Computed design of an 88-residue minibinder against galactoside O-acetyltransferase

The target was galactoside O-acetyltransferase from Actinomycetes.

Target sequence: MNGMTAVQNAMRLRDALYTSVVRGGFASFGAGSRIMLPFRAGNPQMVSVGSHVLIGPSSWFMVPRLDGPGPVIHLHDRVRMNQTSITAVREVVIEEAVELARGVYISDHMHGFDDPHTPIRDQPLVRVAPVRVERGAWLGQNVVVMPGVTIGAGAVVGANSVVTRDIPARTVAVGAPARVIRELVP

Starting binder sequence: FFSLDDVLEILENIIEEEPDESEFDRVFKELLKILDEYVKDFEKNGGKDANIIKALVEFKKKLAKVENLLDLKIAIFEFVDQLLEYSS

Predicted structure:
Amino acid sequence: MNGMTAVQNAMRLRDALYTSVVRGGFASFGAGSRIMLPFRAGNPQMVSVGSHVLIGPSSWFMVPRLDGPGPVIHLHDRVRMNQTSITAVREVVIEEAVELARGVYISDHMHGFDDPHTPIRDQPLVRVAPVRVERGAWLGQNVVVMPGVTIGAGAVVGANSVVTRDIPARTVAVGAPARVIRELVP
Amino acid sequence: FFSLDDVLEILENIIEEEPDESEFDRVFKELLKILDEYVKDFEKNGGKDANIIKALVEFKKKLAKVENLLDLKIAIFEFVDQLLEYSS
């Protein structure tokens, strides 16, 4: 027996078993989708997962507040991710066939910071605006997506970018803050 | 003869079929047969790995208490997790 093969088979079985046990805790969880361990979710009943979605290792979905209508995280069909953090209180939508590289962070909210006399962590979550990553977009490694951003269909966001504003469909954006550097063929 | 790798692949295929509770008796009997064949091959080939023996003993204890697919999946999960712990 090859030691690497045995470990890989054991890890696949563990992931399949985990997925089988936990899928009913989601708002929806489509056929052919898989969660790979390690994985953590806060309030997974607020997360909707389509079909053939791959949630790769070290991904985290955090819904810290349940006072809005749910679900608030929507992963459409054929989405792929690894080591991705998504936190939402209102709406984050990842459309079909989007690929999120390792280390992507997406949030639809942040703490307010207007009160100079209160630590920021004690200020309320007041900057809430929906996020959408449209069909077929590709986000590079360690991309950060800020509240209120739409990343257009088929857009490419370069590694280590911080997206603070909308990115048009079929463009390449890079940087912190991200800026469009190229248009792709439509 | 069955290797551990063969057992793990067969179990993965069974789980990915997404059996329902009406299939529990079939799935449980199939697992017990696979496990029995593996244990026989392990013992026949002089298997003395204390960690594997410990994992098999714990797995058999958990299987004796299994009453449904959820119990079975948890028992298999814990067995696999124990094997991974020993391999690290």

Structures and outcomes alike were computed, not measured: each effect was judged by comparing how a structure prediction model scored the interfaces.

The first mutant carried two replacements in helix 4 of the starting design, I76M and L84W. In the binder, I76 packed against the target's L17, while L84 lay across V7, A10, M11 and R14. Predicted binding was essentially unchanged, and the starting design remained the incumbent. M76 kept the contact with L17, and W84 held V7, M11 and R14 but lost A10. Nearby, the binder's L8 exchanged N9 and A10 for L13. Both new side chains are largely apolar, like the old ones, which probably explains why so little changed.

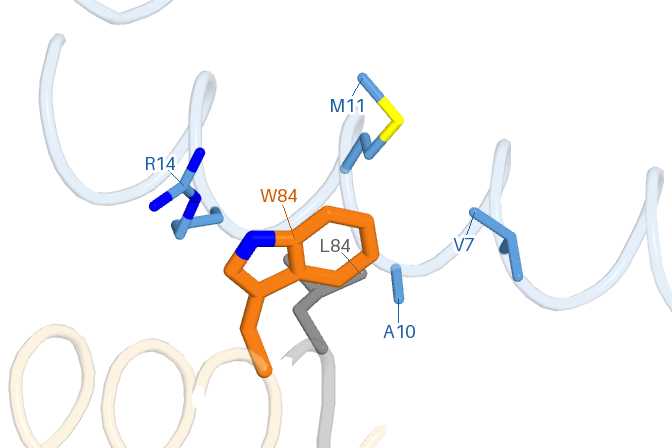
Close-up of L84W with the target's V7, A10, M11 and R14; the old side chain is gray, the new one orange and the target's residues blue. Dashes in these pictures mark polar contacts in a single prediction; the discussion ignores those that don't recur across predictions.

The second mutant combined I15M in helix 1 with F77L in helix 4. I15 had packed on the target's A16 and L17, and F77 had covered R14, L17, Y18 and L37. Predicted binding was reduced, so neither replacement was kept. The model did not place either new side chain reliably, so their contacts cannot be described. Leucine is smaller than phenylalanine and lacks its ring, which may have left the patch around Y18 and L37 less well covered, but the share owed to I15M is unknown.

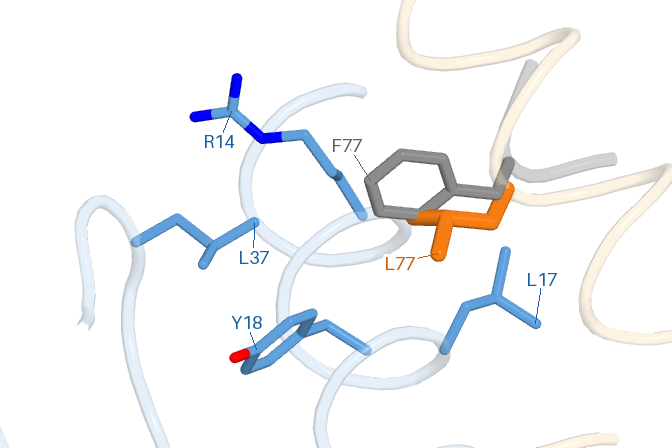
Close-up of F77L with the target's R14, L17, Y18 and L37.

Next came D5N and E9T, both in helix 1. The binder's D5 had touched M1 and hydrogen-bonded to N9, and E9 had hydrogen-bonded to the same N9. With the two replacements together, predicted binding was improved, and the mutant became the incumbent. N5 kept a hydrogen bond to N9, added one from its side chain to the backbone of A6, and packed on T5 and A6. T9 made only slight contact with N9. A likely reason is that this part of the target offers polar, uncharged partners, which asparagine can satisfy without carrying a charge; what E9T contributed cannot be separated.

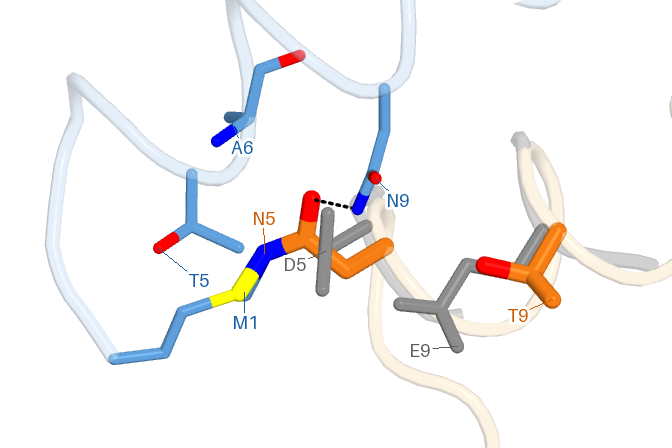
Close-up of D5N and E9T with the target's M1, T5, A6 and N9.

The fourth mutant had a single replacement, L8F, in the middle of the binder's helix 1. L8 had rested on the target's N9 and A10. The larger side chain improved predicted binding, and F8 was carried forward. It stayed on N9 and A10 and reached L13 as well. Some neighbours shifted: N5 no longer hydrogen-bonded to the backbone of A6, and V80 came away from R14 while D81 settled against it. The gain probably reflects the greater apolar surface of phenylalanine, which suits A10 and L13.

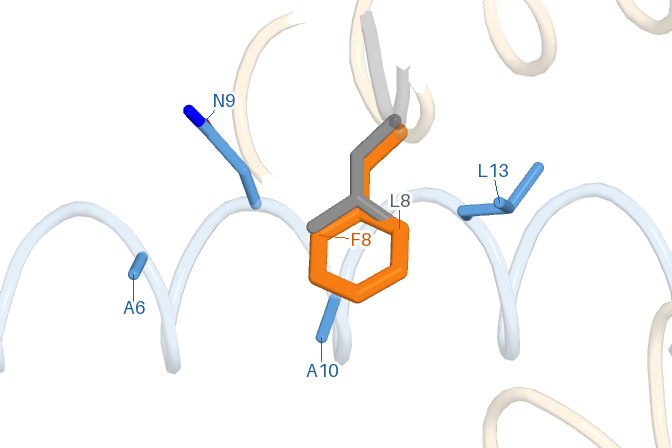
Close-up of L8F with the target's A6, N9, A10 and L13.

K73L was then tested alone. K73, in helix 4, had lain along the target's L17, S20 and V21 and hydrogen-bonded to S20. Predicted binding was greatly reduced, and the incumbent stood. L73 only grazed L17. The losses spread beyond the site: the binder's L70 left V21, E18 lost its salt bridge with R23, and F8 left A10, while L4 and L83 picked up M1 and A10. Leucine cannot hydrogen-bond to S20 through its side chain and is shorter than lysine, which probably explains at least part of the loss.

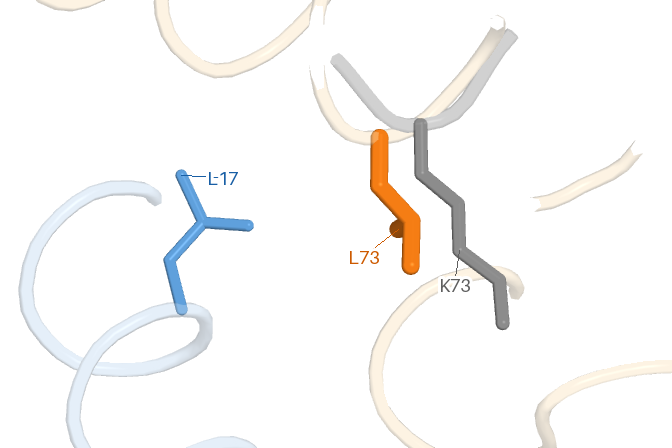
Close-up of K73L with the target's L17, the old binder laid onto the new pose.

The sixth mutant paired K73L with F77L, one helical turn apart. In the incumbent, K73 held L17, S20 and V21, with its hydrogen bond to S20, and F77 packed on R14, L17 and L37. Predicted binding was greatly reduced, and both original residues were retained. L73 again made only marginal contact with L17, and L77 kept L17 but lost R14 and L37. L70 and E18 once more lost V21 and R23. The smaller, ringless side chain at 77 probably covered less of the target, though K73L alone had already been very costly in the model.

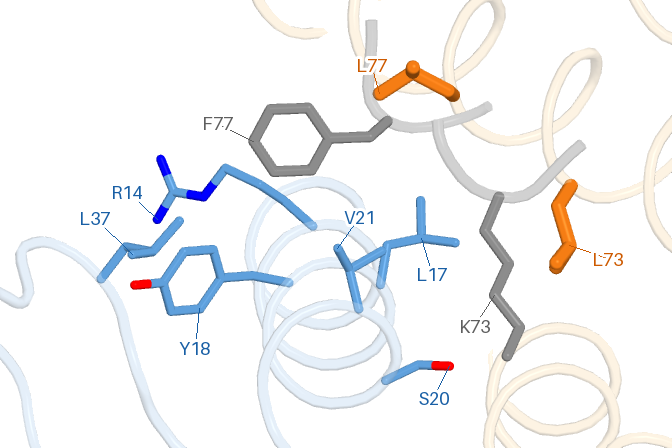
Close-up of F77L and K73L with the target's R14, L17, Y18, S20, V21 and L37.

D81T replaced an acidic residue near the end of the binder's helix 4. D81 had packed on the target's R14 and formed a salt bridge with it. Predicted binding was improved without that salt bridge, and T81 entered the incumbent. The threonine hardly met R14, but the neighbouring V80 now packed on it. One inference is that the aspartate's charge cost more to strip of water than the salt bridge returned, a cost that the uncharged threonine avoids.

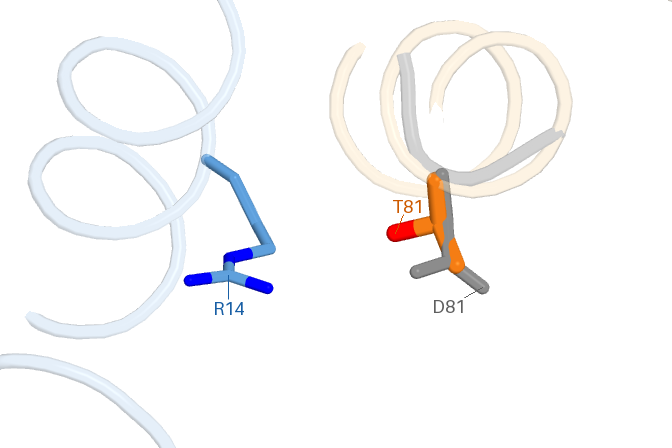
Close-up of D81T with the target's R14.

E16N, in helix 1, was next combined with K73L. E16 had formed a salt bridge with the target's R34, and K73 had its usual contacts with L17, S20 and V21. Predicted binding was essentially unchanged, so the incumbent was kept. N16 hydrogen-bonded to R34, and L73 packed on L17. E12 lost its salt bridge with R34, but E18 packed on A31 and hydrogen-bonded through its side chain to the backbone of G32, and I74 reached V21. These new contacts may have offset the loss of K73. The result shows that the cost of K73L depended on its surroundings, without showing what E16N would do alone.

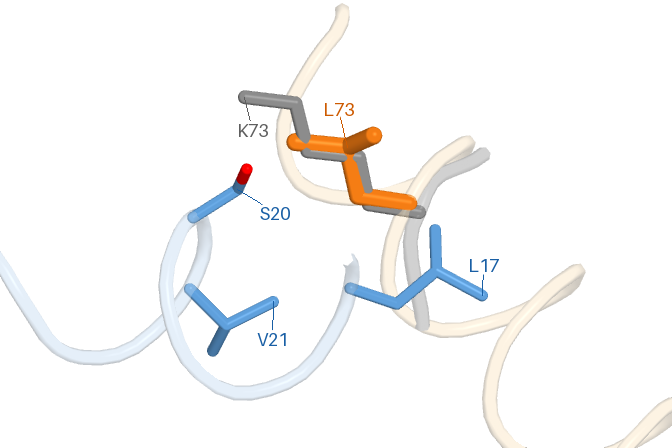
Close-up of K73L with the target's L17, S20 and V21.

In the ninth mutant, K73L was joined by F1S at the start of the binder, where F1 had no steady contact with the target. K73 again supplied packing on L17, S20 and V21 and the hydrogen bond to S20. Predicted binding was greatly reduced, and the incumbent was unaltered. Neither S1 nor L73 made a steady contact. N5 gave up M1 and N9 for a hydrogen bond to R12, F8 left A10, and L4 and I52 moved onto M1. The missing lysine contacts are the likeliest cause, but any effect of F1S is not isolated.

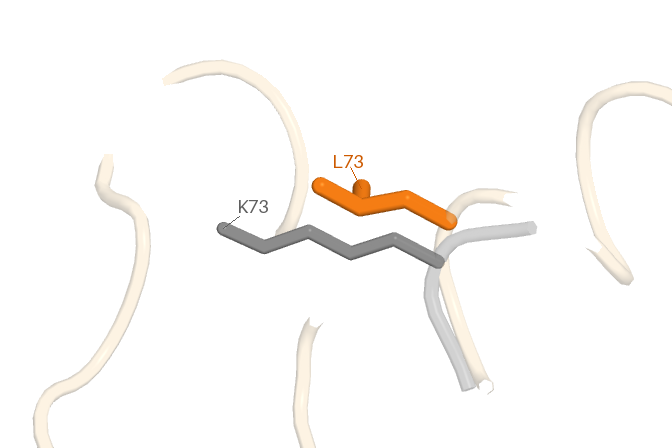
Close-up of K73L, the old binder laid onto the new pose, with no target residue close enough to be drawn.

D25K in helix 2 and V57S in helix 3 lay away from the interface, and neither original side chain had a steady contact with the target. Together they greatly reduced predicted binding, and neither was adopted. The new residues touched nothing on the target either, yet the whole pose shifted: N5 lost M1 and N9, E18 lost its salt bridge with R23, and L4 and I52 packed on M1. One replacement reversed a charge and the other put a polar group in place of an apolar one, so either may have disturbed the binder itself; the contacts do not say which.

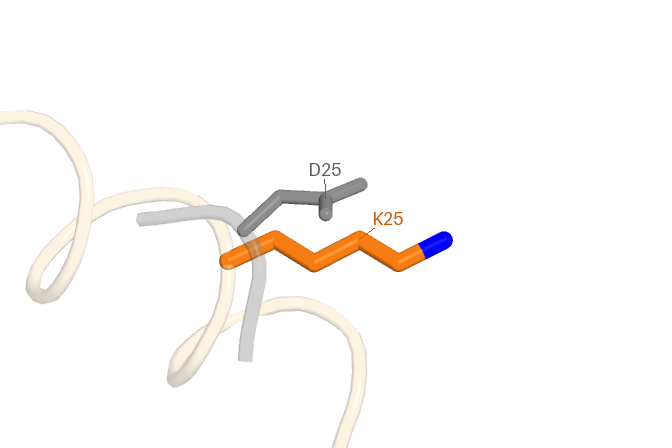
Close-up of D25K, the old binder laid onto the new pose, with no target residue close enough to be drawn.

The eleventh mutant joined D36K, in helix 2 and clear of the target, to I76L in helix 4. I76 had packed on the target's L17. Predicted binding was improved, and both K36 and L76 were carried forward. K36 made no steady contact, and L76 packed on L17 just as isoleucine had. Leucine and isoleucine are equally apolar and equal in size, so the listed contacts do not account for the gain, nor do they show which replacement produced it.

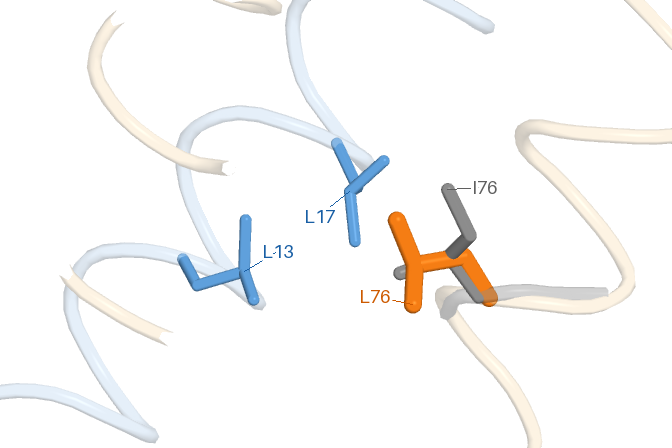
Close-up of I76L with the target's L13 and L17.

E18D and F77Q were then introduced together. E18, in the loop after helix 1, formed a salt bridge with the target's R23; F77 packed on R14, L17, Y18 and L37. Predicted binding was greatly reduced, leaving the incumbent in place. D18 still lay against R23 but without the salt bridge, and Q77 kept only L17. Glutamine is polar and has no ring, a poor match for a largely apolar patch, which probably contributed; the shorter acid at 18 may have added to the loss.

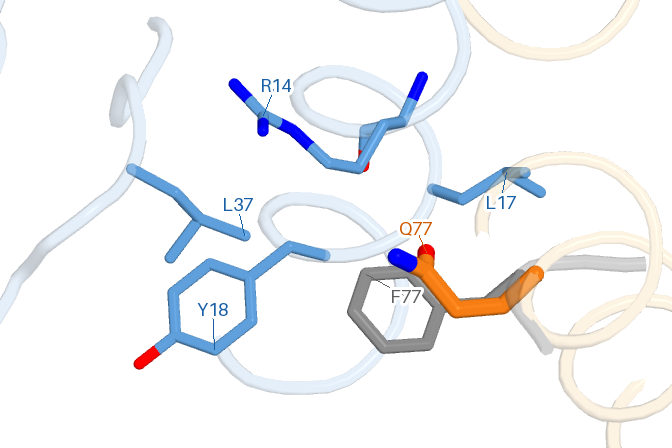
Close-up of F77Q with the target's R14, L17, Y18 and L37.

The thirteenth mutant changed two helix 1 residues, with E12W and I15V. E12 had packed on the target's R12 and L13 and formed a salt bridge with R12, while I15 sat against A16 and L17. Predicted binding was greatly reduced, and neither replacement was retained. W12 still packed on R12 and L13, V15 still met A16 and L17, and N5 gained A6, but K73 lost V21. Tryptophan carries no charge to pair with R12, which may be part of the reason; valine, smaller than isoleucine, may be another.

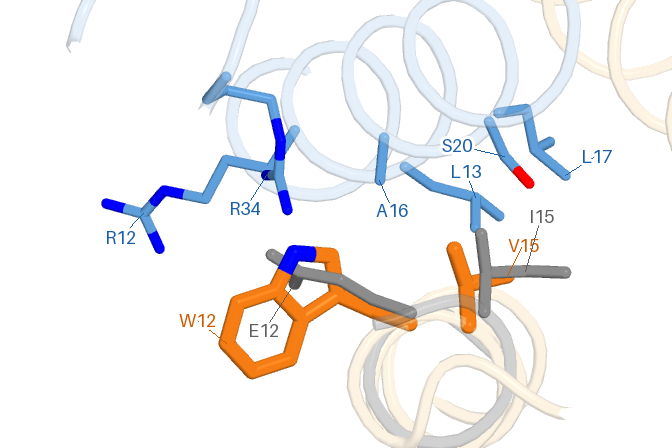
Close-up of E12W and I15V with the target's R12, L13, A16, L17, S20 and R34.

I15L was next combined with L70F in helix 4. I15 packed on the target's A16 and L17, and L70 on V21. Predicted binding was reduced, and the incumbent stayed as it was. Both new side chains kept the contacts of the old ones, and the only recorded loss was that of K73 against V21. The larger phenylalanine may have crowded the lysine there, but the contacts give no firm explanation.

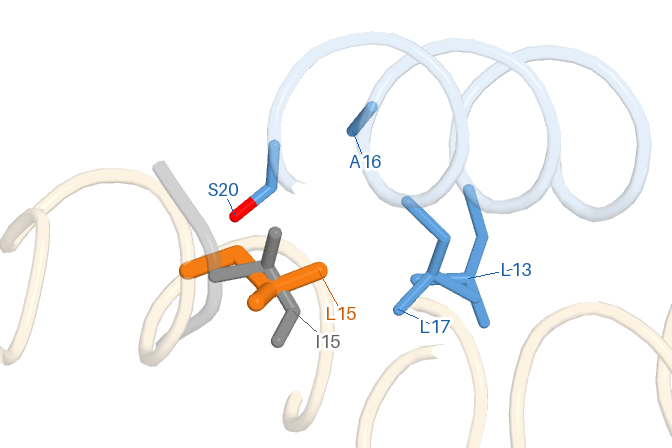
Close-up of I15L with the target's L13, A16, L17 and S20.

The last mutant paired E12S with L84Y. E12 contributed packing on the target's R12 and L13 and the salt bridge with R12; L84 packed on V7, A10, M11 and R14. Predicted binding was reduced, and both original residues remained. S12 hydrogen-bonded through its side chain to the backbone of L13, and E16 took up a salt bridge with R12, but Y84 lost A10 and R14, F8 left L13 and K73 left V21. Tyrosine's polar hydroxyl may suit this mostly apolar pocket less well than leucine, though the loss of charge at 12 cannot be ruled out.

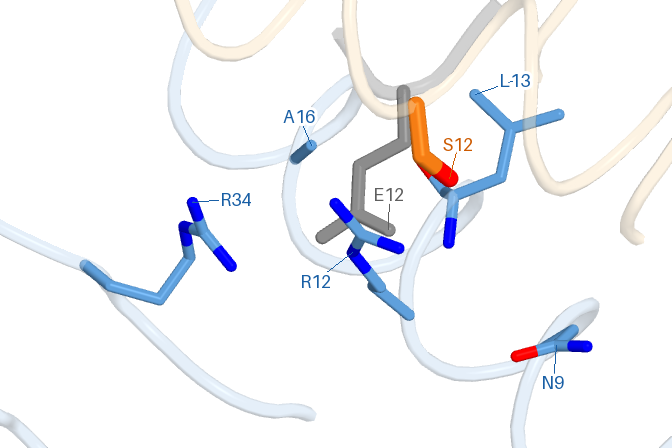
Close-up of E12S with the target's N9, R12, L13, A16 and R34.

The overall best design was therefore the incumbent from the eleventh mutant, carrying D5N, E9T, L8F, D36K, I76L and D81T. Its predicted binding was greatly improved over the starting design.

Final binder sequence: FFSLNDVFTILENIIEEEPDESEFDRVFKELLKILKEYVKDFEKNGGKDANIIKALVEFKKKLAKVENLLDLKIALFEFVTQLLEYSS

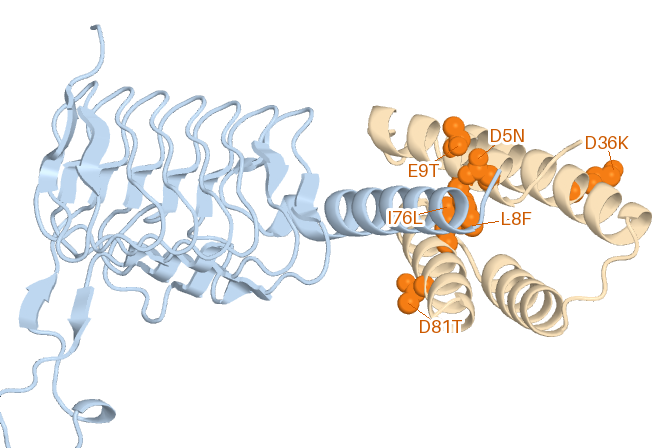
The whole final complex, with the target pale blue, the binder pale orange and the side chains that differ from the start shown as orange spheres.

For this target, the predictions favor a binder that lays two helices, 1 and 4, over a largely apolar strip lined with arginines. On helix 1, position 8 favors a large aromatic side chain over A10 and L13, the clearest gain from a single replacement at an apolar contact. Position 5 appears to suit a neutral hydrogen-bonding residue beside N9, although D5N was tested only with E9T. Isoleucine at 15 is the safest choice over A16 and L17, since methionine, valine and leucine all appeared in weaker mutants, each time with a second replacement.

On helix 4, F77 is best kept over R14, L17, Y18 and L37: leucine and glutamine there always accompanied losses, though never alone. K73, which joins packing on L17 and V21 to a hydrogen bond with S20, is also best kept; its loss was very costly in three of four mutants and was offset only alongside E16N. Position 76 needs an apolar side chain on L17, and position 84 one that fills the space around V7, A10 and M11, where leucine served well, tryptophan was tolerated and tyrosine came with a loss.

Charge calls for care. Glutamate at 12 and 18, facing R12 and R23, is worth keeping, with the doubt that both were changed only in pairs. Yet D81T shows that a salt bridge with an arginine is not always worth its cost in the model. What the predictions advise against is trimming the aromatic at 77, giving up the lysine at 73, and assuming that residues far from the target are free to change: D25K with V57S shifted the whole pose, while D36K was part of an improved mutant.